The target, a PoNi C-terminal domain-containing protein from Ruminococcus: MRGILKSDEYFAEKLSKIDEEVAHYEELVAKVCAARGENDRGVQNGYGILASIYQNRINLIYTSGIRDDEIKETYISLLRYYVKTWEPDNSYFELIKVFSLAILLNIDSKNEDVAALIRLLREADYHDYLVDFLLSFIDKKCSENYPDFKWSNTYESLKDVVESENKENAIALLKSYLDNQWYDIHKECAWHDSHKSTKTTYYGYWSFESGALAKALELDDSSLKEQLYYPYDLVHRGDD

The starting design, a 73-residue minibinder: SDLIIEALLQYYSYKLHKRIRRKKLKPKNEKILSKLIFSMVSALRDAEDISPEEAIDAFDSMEDLIDEVAKQE

Here is the predicted structure of the unmutated complex.
């Protein structure tokens, strides 16, 4: 188990509940889609909610260490729904997570939903430093290098990691980001402080973007193995 | 259920915060609305027996409030 804030029993219960409810909700959304069409606002909201459920399932699997072999499948399901509902207004934090997970799980633009998401971004004229950097590893045709961040007071310090003059400095900067900034920049996220709730809503806190940067830049991240929020095992996943 | 409500909170909370930023409100009003969103999310998470429809109605009301504040500026 990678999470230390809740028990093994907590995570096992959550996994059992999430699978039961996702199957029920998918069936409900599919019935409404058959009756009203995919462009129905309720169907679109349902797809967005399903994308959030699958995001939570990824966190839950990774945090618990239970059924680790299902992370890639879960990500593919996330993509299927996420691409159906993505708009420029959607969460910047989620978009970074989706592309970071693509790198961590070795999924590139040969995947139809990744390719479709990239097209949606280009059609919307979406410009962001970190998105462009991540996309350069996901799609060989993505070579844009936008200098600024879509949303202020978020990931700007990661530009220093990317542009660091040597890999040891990049790791030190990444550690500082995880120690001093990561939790606070995500204070607008609904999951923030969820570990304090008496409800069953904590799924684990992970900086997938830190992991994606370490993997993409080929950093020696051995010093981050026990680093809070750092998804070490996902960076070193031997899949395929 | 709690899992559907939590996913709904995540989906809509981001859209509301983005809406605030796009309205380019005065800093005082942006701060107040952001705090209201956090308070509403906390209340909805802890609510007993809230339906997804009731949660969506709360988010729609918050969206209307954001729009009204922007109109008055």
């Amino acid at each position: 188990m990678r999470g230390i804030l809740k028990s093994d029993e907590y995570f096992a219960e959550k996994l059992s509940k999430i699978d039961e409810e996702v199957a029920h909700y998918e069936e409900l959304v599919a019935k409404v889609c058959a009756a009203r069409g995919e462009n129905d606002r309720g169907v679109q909201n349902g797809y967005g909610i399903l994308a959030s459920i699958y995001q939570n399932r990824i966190n839950l699997i990774y945090t618990s260490g239970i059924r680790d072999d299902e992370i890639k499948e879960t990500y593919i399901s996330l993509l299927r729904y996420y691409v159906k509902t993505w708009e420029p207004d959607n969460s910047y934090f989620e978009l970074i997570k989706v592309f970071s997970l693509a790198i961590l799980l070795n999924i590139d633009s040969k995947n139809e939903d990744v390719a479709a998401l990239i097209r949606l971004l280009r059609e919307a004229d979406y410009h962001d430093y970190l998105v462009d950097f991540l996309l350069s590893f996901i799609d060989k045709k993505c070579s844009e290098n936008y200098p600024d961040f879509k949303w202020s007071n978020t990931y700007e310090s990661l530009k220093d990691v990317v542009e660091s003059e040597n890999k040891e400095n990049a790791i030190a900067l990444l550690k500082s980001y995880l120690d001093n900034q990561w939790y606070d920049i995500h204070k607008e996220c609904a999951w923030h402080d969820s570990h304090k709730s008496t409800k069953t809503t904590y799924y684990g806190y992970w900086s997938f973007e830190s992991g994606a940067l370490a993997k993409a830049l080929e950093l020696d991240d051995s010093s981050l193995k026990e680093q809070l929020y750092y998804p070490y095992d996902l960076v070193h996943r031997g899949d395929d | 259920s709690d899992l559907i409500i939590e996913a709904l909170l995540q989906y809509y909370s981001y859209k509301l915060h983005k809406r605030i930023r796009r309205k380019k409100l005065k800093p005082k009003n942006e701060k107040i609305l952001s705090k209201l969103i956090f308070s509403m999310v906390s209340a909805l998470r802890d609510a007993e027996d809230i339906s997804p429809e009731e949660a969506i109605d709360a988010f729609d009301s918050m969206e209307d409030l954001i729009d009204e504040v922007a109109k008055q500026e």

The binder's first helix lay across target helices bearing Ile18, Asn45, Ile49 and Ile53, and reached the loop around Asp89. Its second helix and the following loop met the target between Ala190 and Thr201. All structures and outcomes here came from computation, so they are plausible predictions that no experiment has checked.

Round 1 made the change H17R in the first helix, where the histidine only grazed target Glu188. The variant ranked level with the start, which remained the running best. The arginine found no stable partner, which may explain the tie.

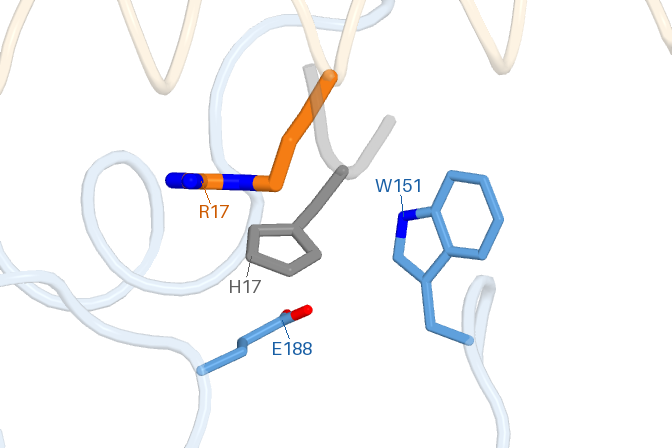
H17R beside target Trp151 and Glu188, with the old side chain gray, the new one orange and target residues blue. The close-ups each come from a single predicted structure, whose polar contacts are dashed; a bond that most other predictions lack is treated as absent in the text.

In round 2, R22E reversed the charge of a first-helix arginine that formed a salt bridge with target Asp89. Predicted affinity hardly moved, and the change was not kept. The glutamate put two negative charges close together, so the contacts did not explain this tolerance.

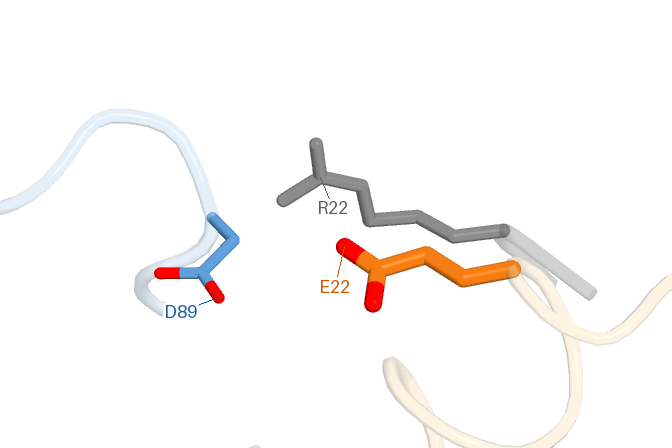
R22E beside target Asp89.

Round 3, Y11F, removed the hydroxyl from a first-helix tyrosine resting against target Asn45 and Gly48. The ranking was essentially unchanged, and tyrosine stayed. The phenylalanine could not be placed reliably, but the tie suggested that the hydroxyl mattered little in this design.

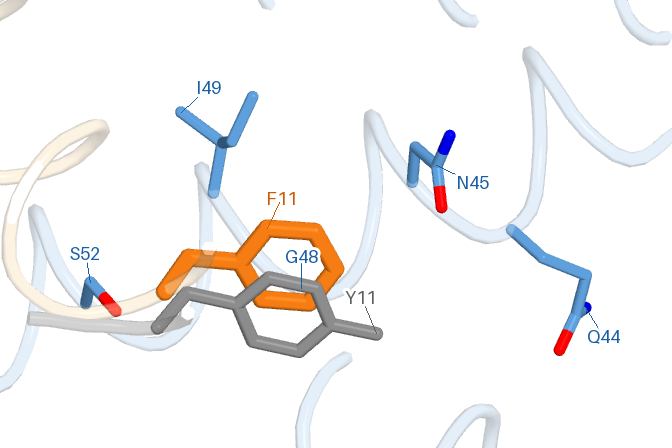
Y11F near target Asn45, Gly48 and Ile49.

Round 4 tried R21W, late in the first helix, where the arginine leaned on target Trp151. The variant ranked lower and was dropped. Its modelled position was too uncertain to show why tryptophan served less well.

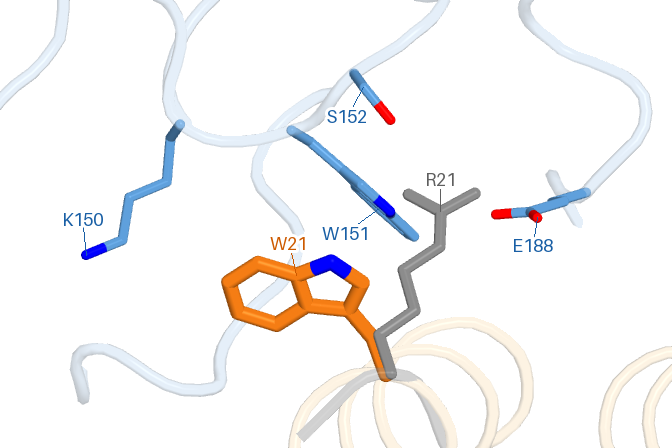
R21W laid onto the earlier design's pose, near target Trp151 and Glu188.

In round 5, Y14N replaced a tyrosine that lay against target Ser91, midway along the first helix. Predicted affinity was far higher, and this design became the running best. Binder Asn14 formed a hydrogen bond to target Glu94, while binder Lys15 gained one to target Asn45. Further along, binder Lys18 and Arg22 settled against target Asn90 and Asp89, respectively. A small amide can donate a hydrogen bond to a carboxylate, and it probably also let the helix seat better than the bulky ring had.

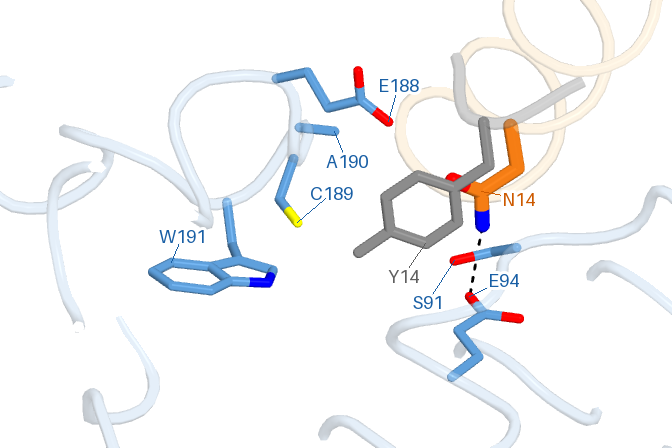
Y14N near target Ser91, Glu94 and Trp191.

Round 6 made Y11E. Binder Tyr11 now hydrogen-bonded to target Asn45 and covered that residue, Gly48 and Ile49. The change was expected to hurt badly and was rejected. The glutamate still touched target Gly48 and bonded to Ser52, but sat near the negative Glu94. Binder Ala7 also lost its contacts with target Ser52 and Ile53. Loss of the ring's broad surface, compounded by repulsion, was the likely cause.

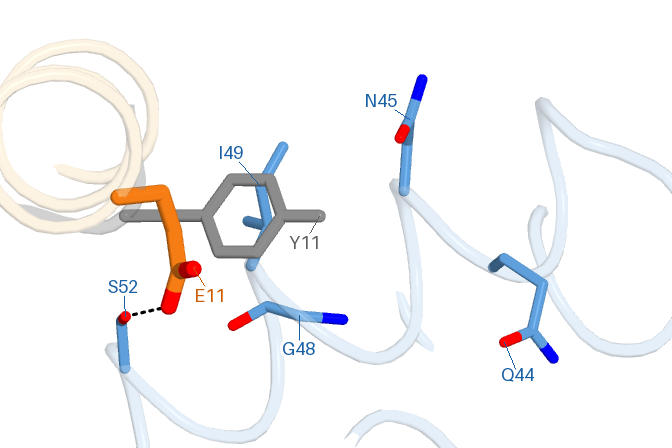
Y11E near target Asn45, Gly48, Ile49 and Ser52.

Round 7 combined H17R and R21T. In the running best, the histidine rested on target Glu188, while the arginine lay against target Trp151 and hydrogen-bonded to the backbone of Asp89. The pair ranked lower and was discarded. Binder Arg17 gained a salt bridge and a backbone hydrogen bond with target Glu188, but the short threonine lost the Asp89 bond and scarcely reached Trp151. That loss may have outweighed the gain, though neither change was tested alone in this background.

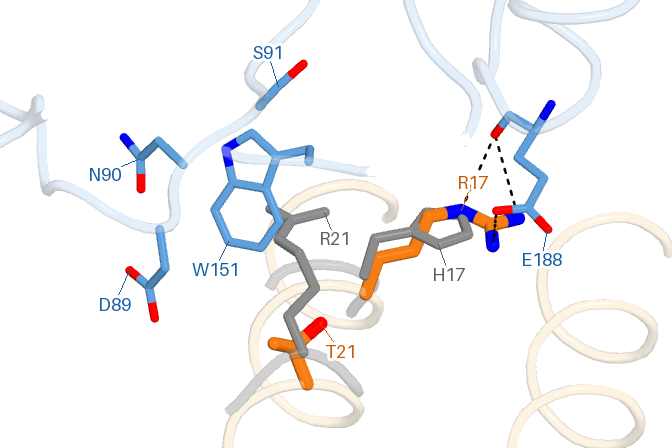
R21T and H17R near target Asp89, Trp151 and Glu188.

Round 8 paired L3I with F38K. Binder Leu3, early in the first helix, touched target Lys17, Ile18, Glu21 and Tyr203, while binder Phe38, in the second, lay against target His192. This variant ranked higher and became the running best, carrying both changes alongside Y14N. The isoleucine kept the leucine's contacts except Tyr203. The lysine hydrogen-bonded to target His192 and the backbone of Lys187. A flexible donor plausibly suited that polar loop, but the gain could not be assigned to either change alone.

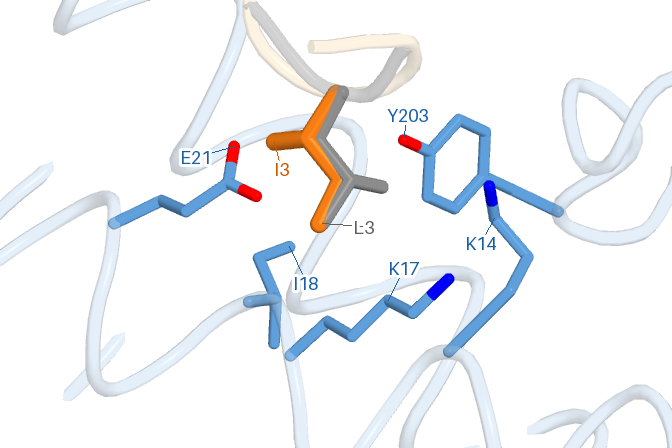
L3I near target Lys17, Ile18, Glu21 and Tyr203.

In round 9, I3Y put a ring where the isoleucine met target Lys17, Ile18 and Glu21. It was expected neither to help nor to hurt, so isoleucine remained. The tyrosine contacted target Ile18, Val22, Ile53, Asn56 and Tyr203, and hydrogen-bonded to the backbones of Ile53 and Arg57. Having left Lys17 and Glu21, it may simply have exchanged contacts of similar worth.

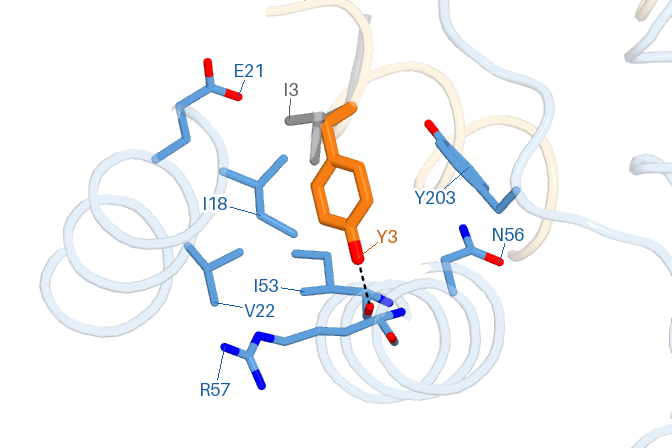
I3Y near target Ile18, Val22, Ile53 and Arg57.

Round 10 altered the lengths of two acidic side chains with D2E and E48D. Binder Asp2 touched target Lys199 and hydrogen-bonded to Thr200, while Glu48, in a binder loop, just brushed the same lysine. Predicted affinity was about the same, and neither change was kept. Binder Glu2 shifted to target Thr201, and binder Asp48 formed a salt bridge with target Lys199. Gains and losses perhaps cancelled.

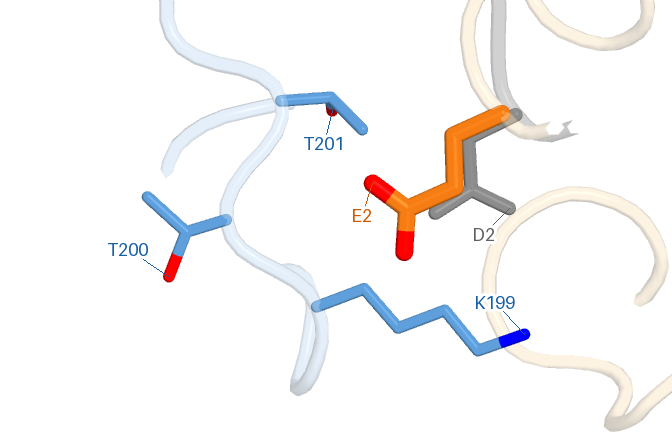
D2E near target Lys199, Thr200 and Thr201.

Round 11 brought S1T and A7E. The binder's N-terminal serine hydrogen-bonded to target Glu21, and the first-helix alanine sat against target Ser52 and Ile53. The design ranked far lower and was set aside. No dependable structure emerged. A charged glutamate may have fitted poorly in a space occupied by a methyl group, but the threonine's role could not be separated.

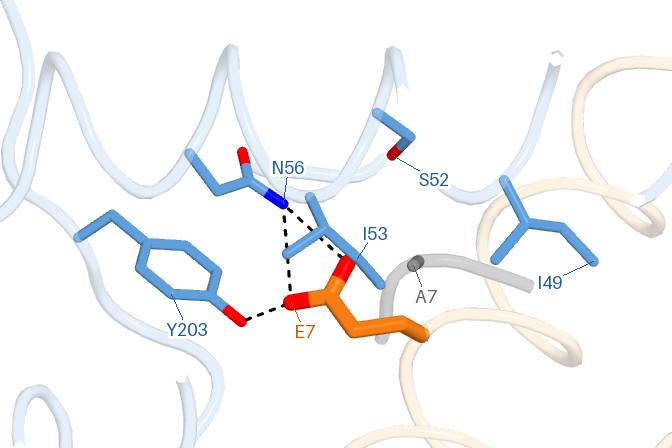
A7E near target Ile49, Ser52 and Ile53.

In round 12, R21A came with D46N. Binder Arg21 engaged target Trp151 and the Asp89 backbone, while binder Asp46, ending the second helix, hydrogen-bonded to target Ser197. Predicted affinity was lower, and the running best stood. The asparagine preserved the serine bond, whereas the alanine lost the backbone bond and most of the tryptophan contact. Together with rounds 4 and 7, this suggested that arginine's reach and hydrogen bonding both mattered.

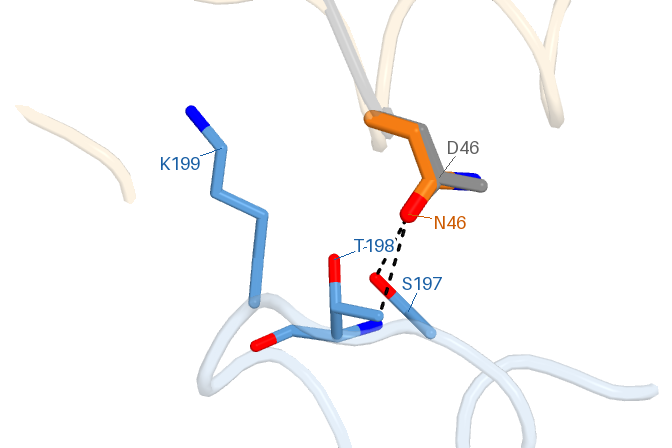
D46N near target Ser197, Thr198 and Lys199.

Round 13 joined N14E to A47G. Binder Asn14 hydrogen-bonded to target Glu94, and the binder's loop residue Ala47 bonded through its backbone to target Lys199. Together the changes were expected to hurt, and both were dropped. The glutamate lost Glu94 and turned to target Ser91, bonding to its backbone, while the glycine hardly met Lys199. An acid is a poor partner for another acid, and glycine can loosen a loop, so either could have contributed.

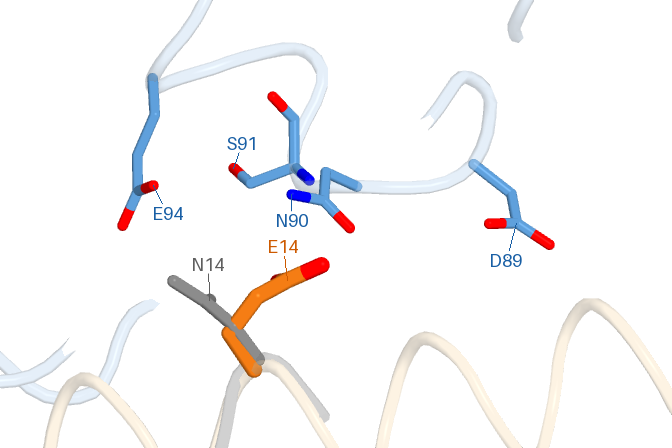
N14E near target Ser91 and Glu94.

Round 14 combined I3Y with K38D. The isoleucine touched target Lys17, Ile18 and Glu21, and the binder's lysine bonded to target His192 and the Lys187 backbone. The variant ranked far lower and was not kept. The tyrosine sat as in round 9, but the aspartate lost both bonds and only skimmed target Lys187 and Glu188. Since I3Y alone had been neutral, K38D was the likely cause: aspartate is short, lacks a side-chain donor and shares Glu188's charge.

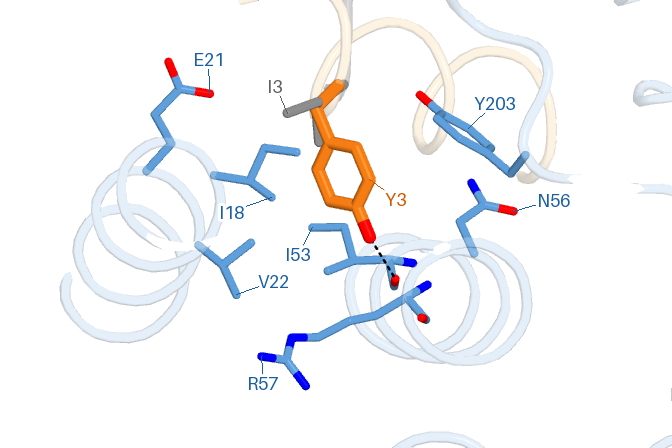
I3Y, from the variant with K38D, near target Ile18, Ile53 and Tyr203.

Round 15 tried Y11R at the tyrosine that bonded to target Asn45 and covered Gly48 and Ile49. Predicted affinity was much lower, so tyrosine stayed. The arginine retained the latter two contacts but lost Asn45, and binder Ala7 again parted from target Ser52 and Ile53. With both charges faring badly and phenylalanine tolerated earlier, this patch seemed to prefer a flat aromatic ring over its glycine.

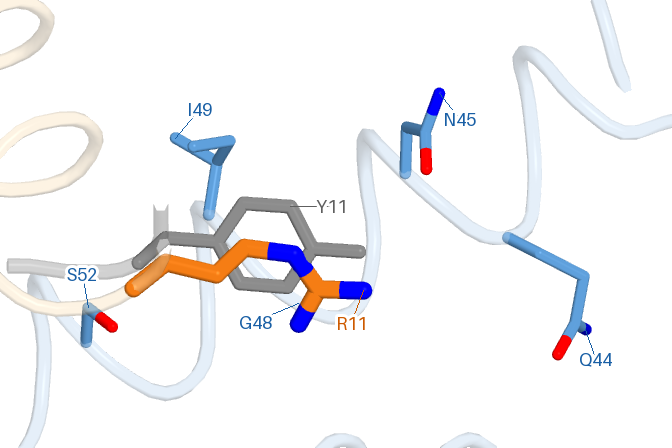
Y11R near target Asn45, Gly48 and Ile49.

In round 16, I3F replaced the isoleucine beside target Lys17, Ile18 and Glu21. The variant ranked alongside the running best without displacing it. The phenylalanine reached target Ile18, Val22, Ile53, Asn56, Arg57 and Tyr203, much as tyrosine had. The site apparently accepted several hydrophobic shapes without rewarding extra size.

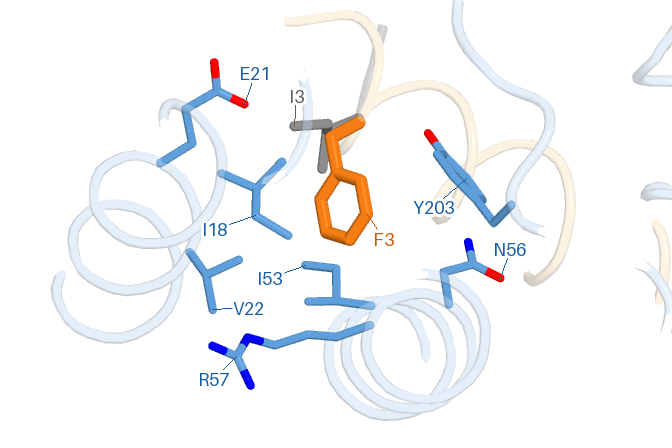
I3F near target Ile18, Val22, Ile53 and Tyr203.

Round 17, N14Y, exchanged the asparagine bonded to target Glu94 for the starting tyrosine. It ranked far lower and was rejected. The ring lay against target Asn90 and Ser91 without the Glu94 bond, and binder Lys15 and Lys18 lost their hydrogen bonds to target Asn45 and Asn90, respectively. This mirrored round 5 and suggested that bulk here disturbed neighbouring contacts.

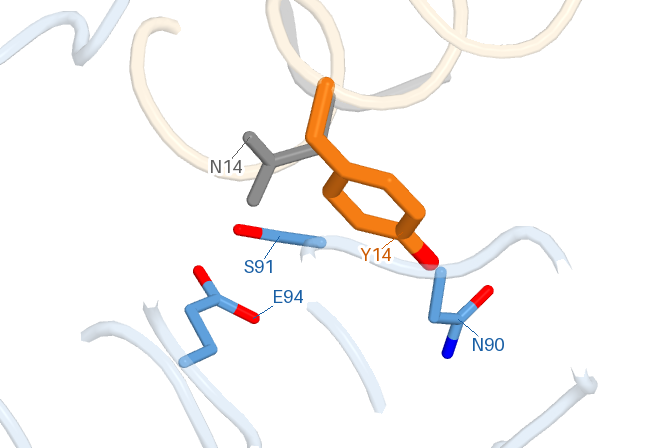
N14Y near target Asn90, Ser91 and Glu94.

The best design overall came from round 8, carried L3I, Y14N and F38K, and ranked far higher than the start, with a confidently modelled interface: SDIIIEALLQYYSNKLHKRIRRKKLKPKNEKILSKLIKSMVSALRDAEDISPEEAIDAFDSMEDLIDEVAKQE

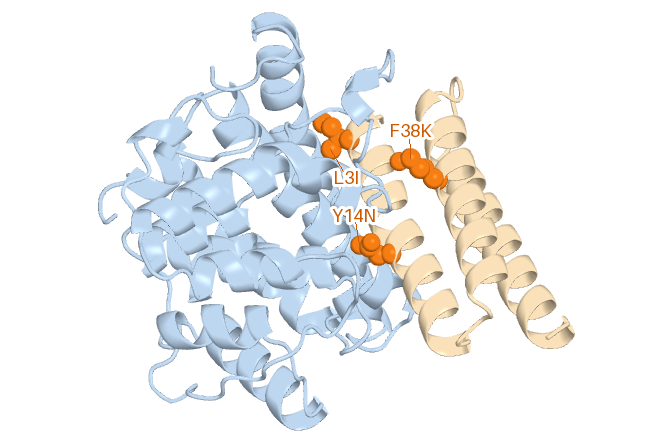
The final complex, with the target pale blue, the binder pale orange and side chains that differ from the start as orange spheres.

Against this target, the predictions favored a binder with an aromatic ring at position 11 over target Gly48, and a small neutral hydrogen-bond donor, asparagine, at position 14 facing target Glu94. They also favored arginine at position 21, reaching target Asp89 and Trp151, and a long, positive donor such as lysine at position 38 beside target His192. Less certainly, they favored keeping position 7 small. Binder position 3 accepted isoleucine, phenylalanine or tyrosine about equally, so more contacts did not guarantee higher predicted affinity. The choices to avoid were a charged side chain at 11, a bulky ring or possibly an acid at 14, loss of the arginine at 21, and an acid at 38 or, probably, at 7.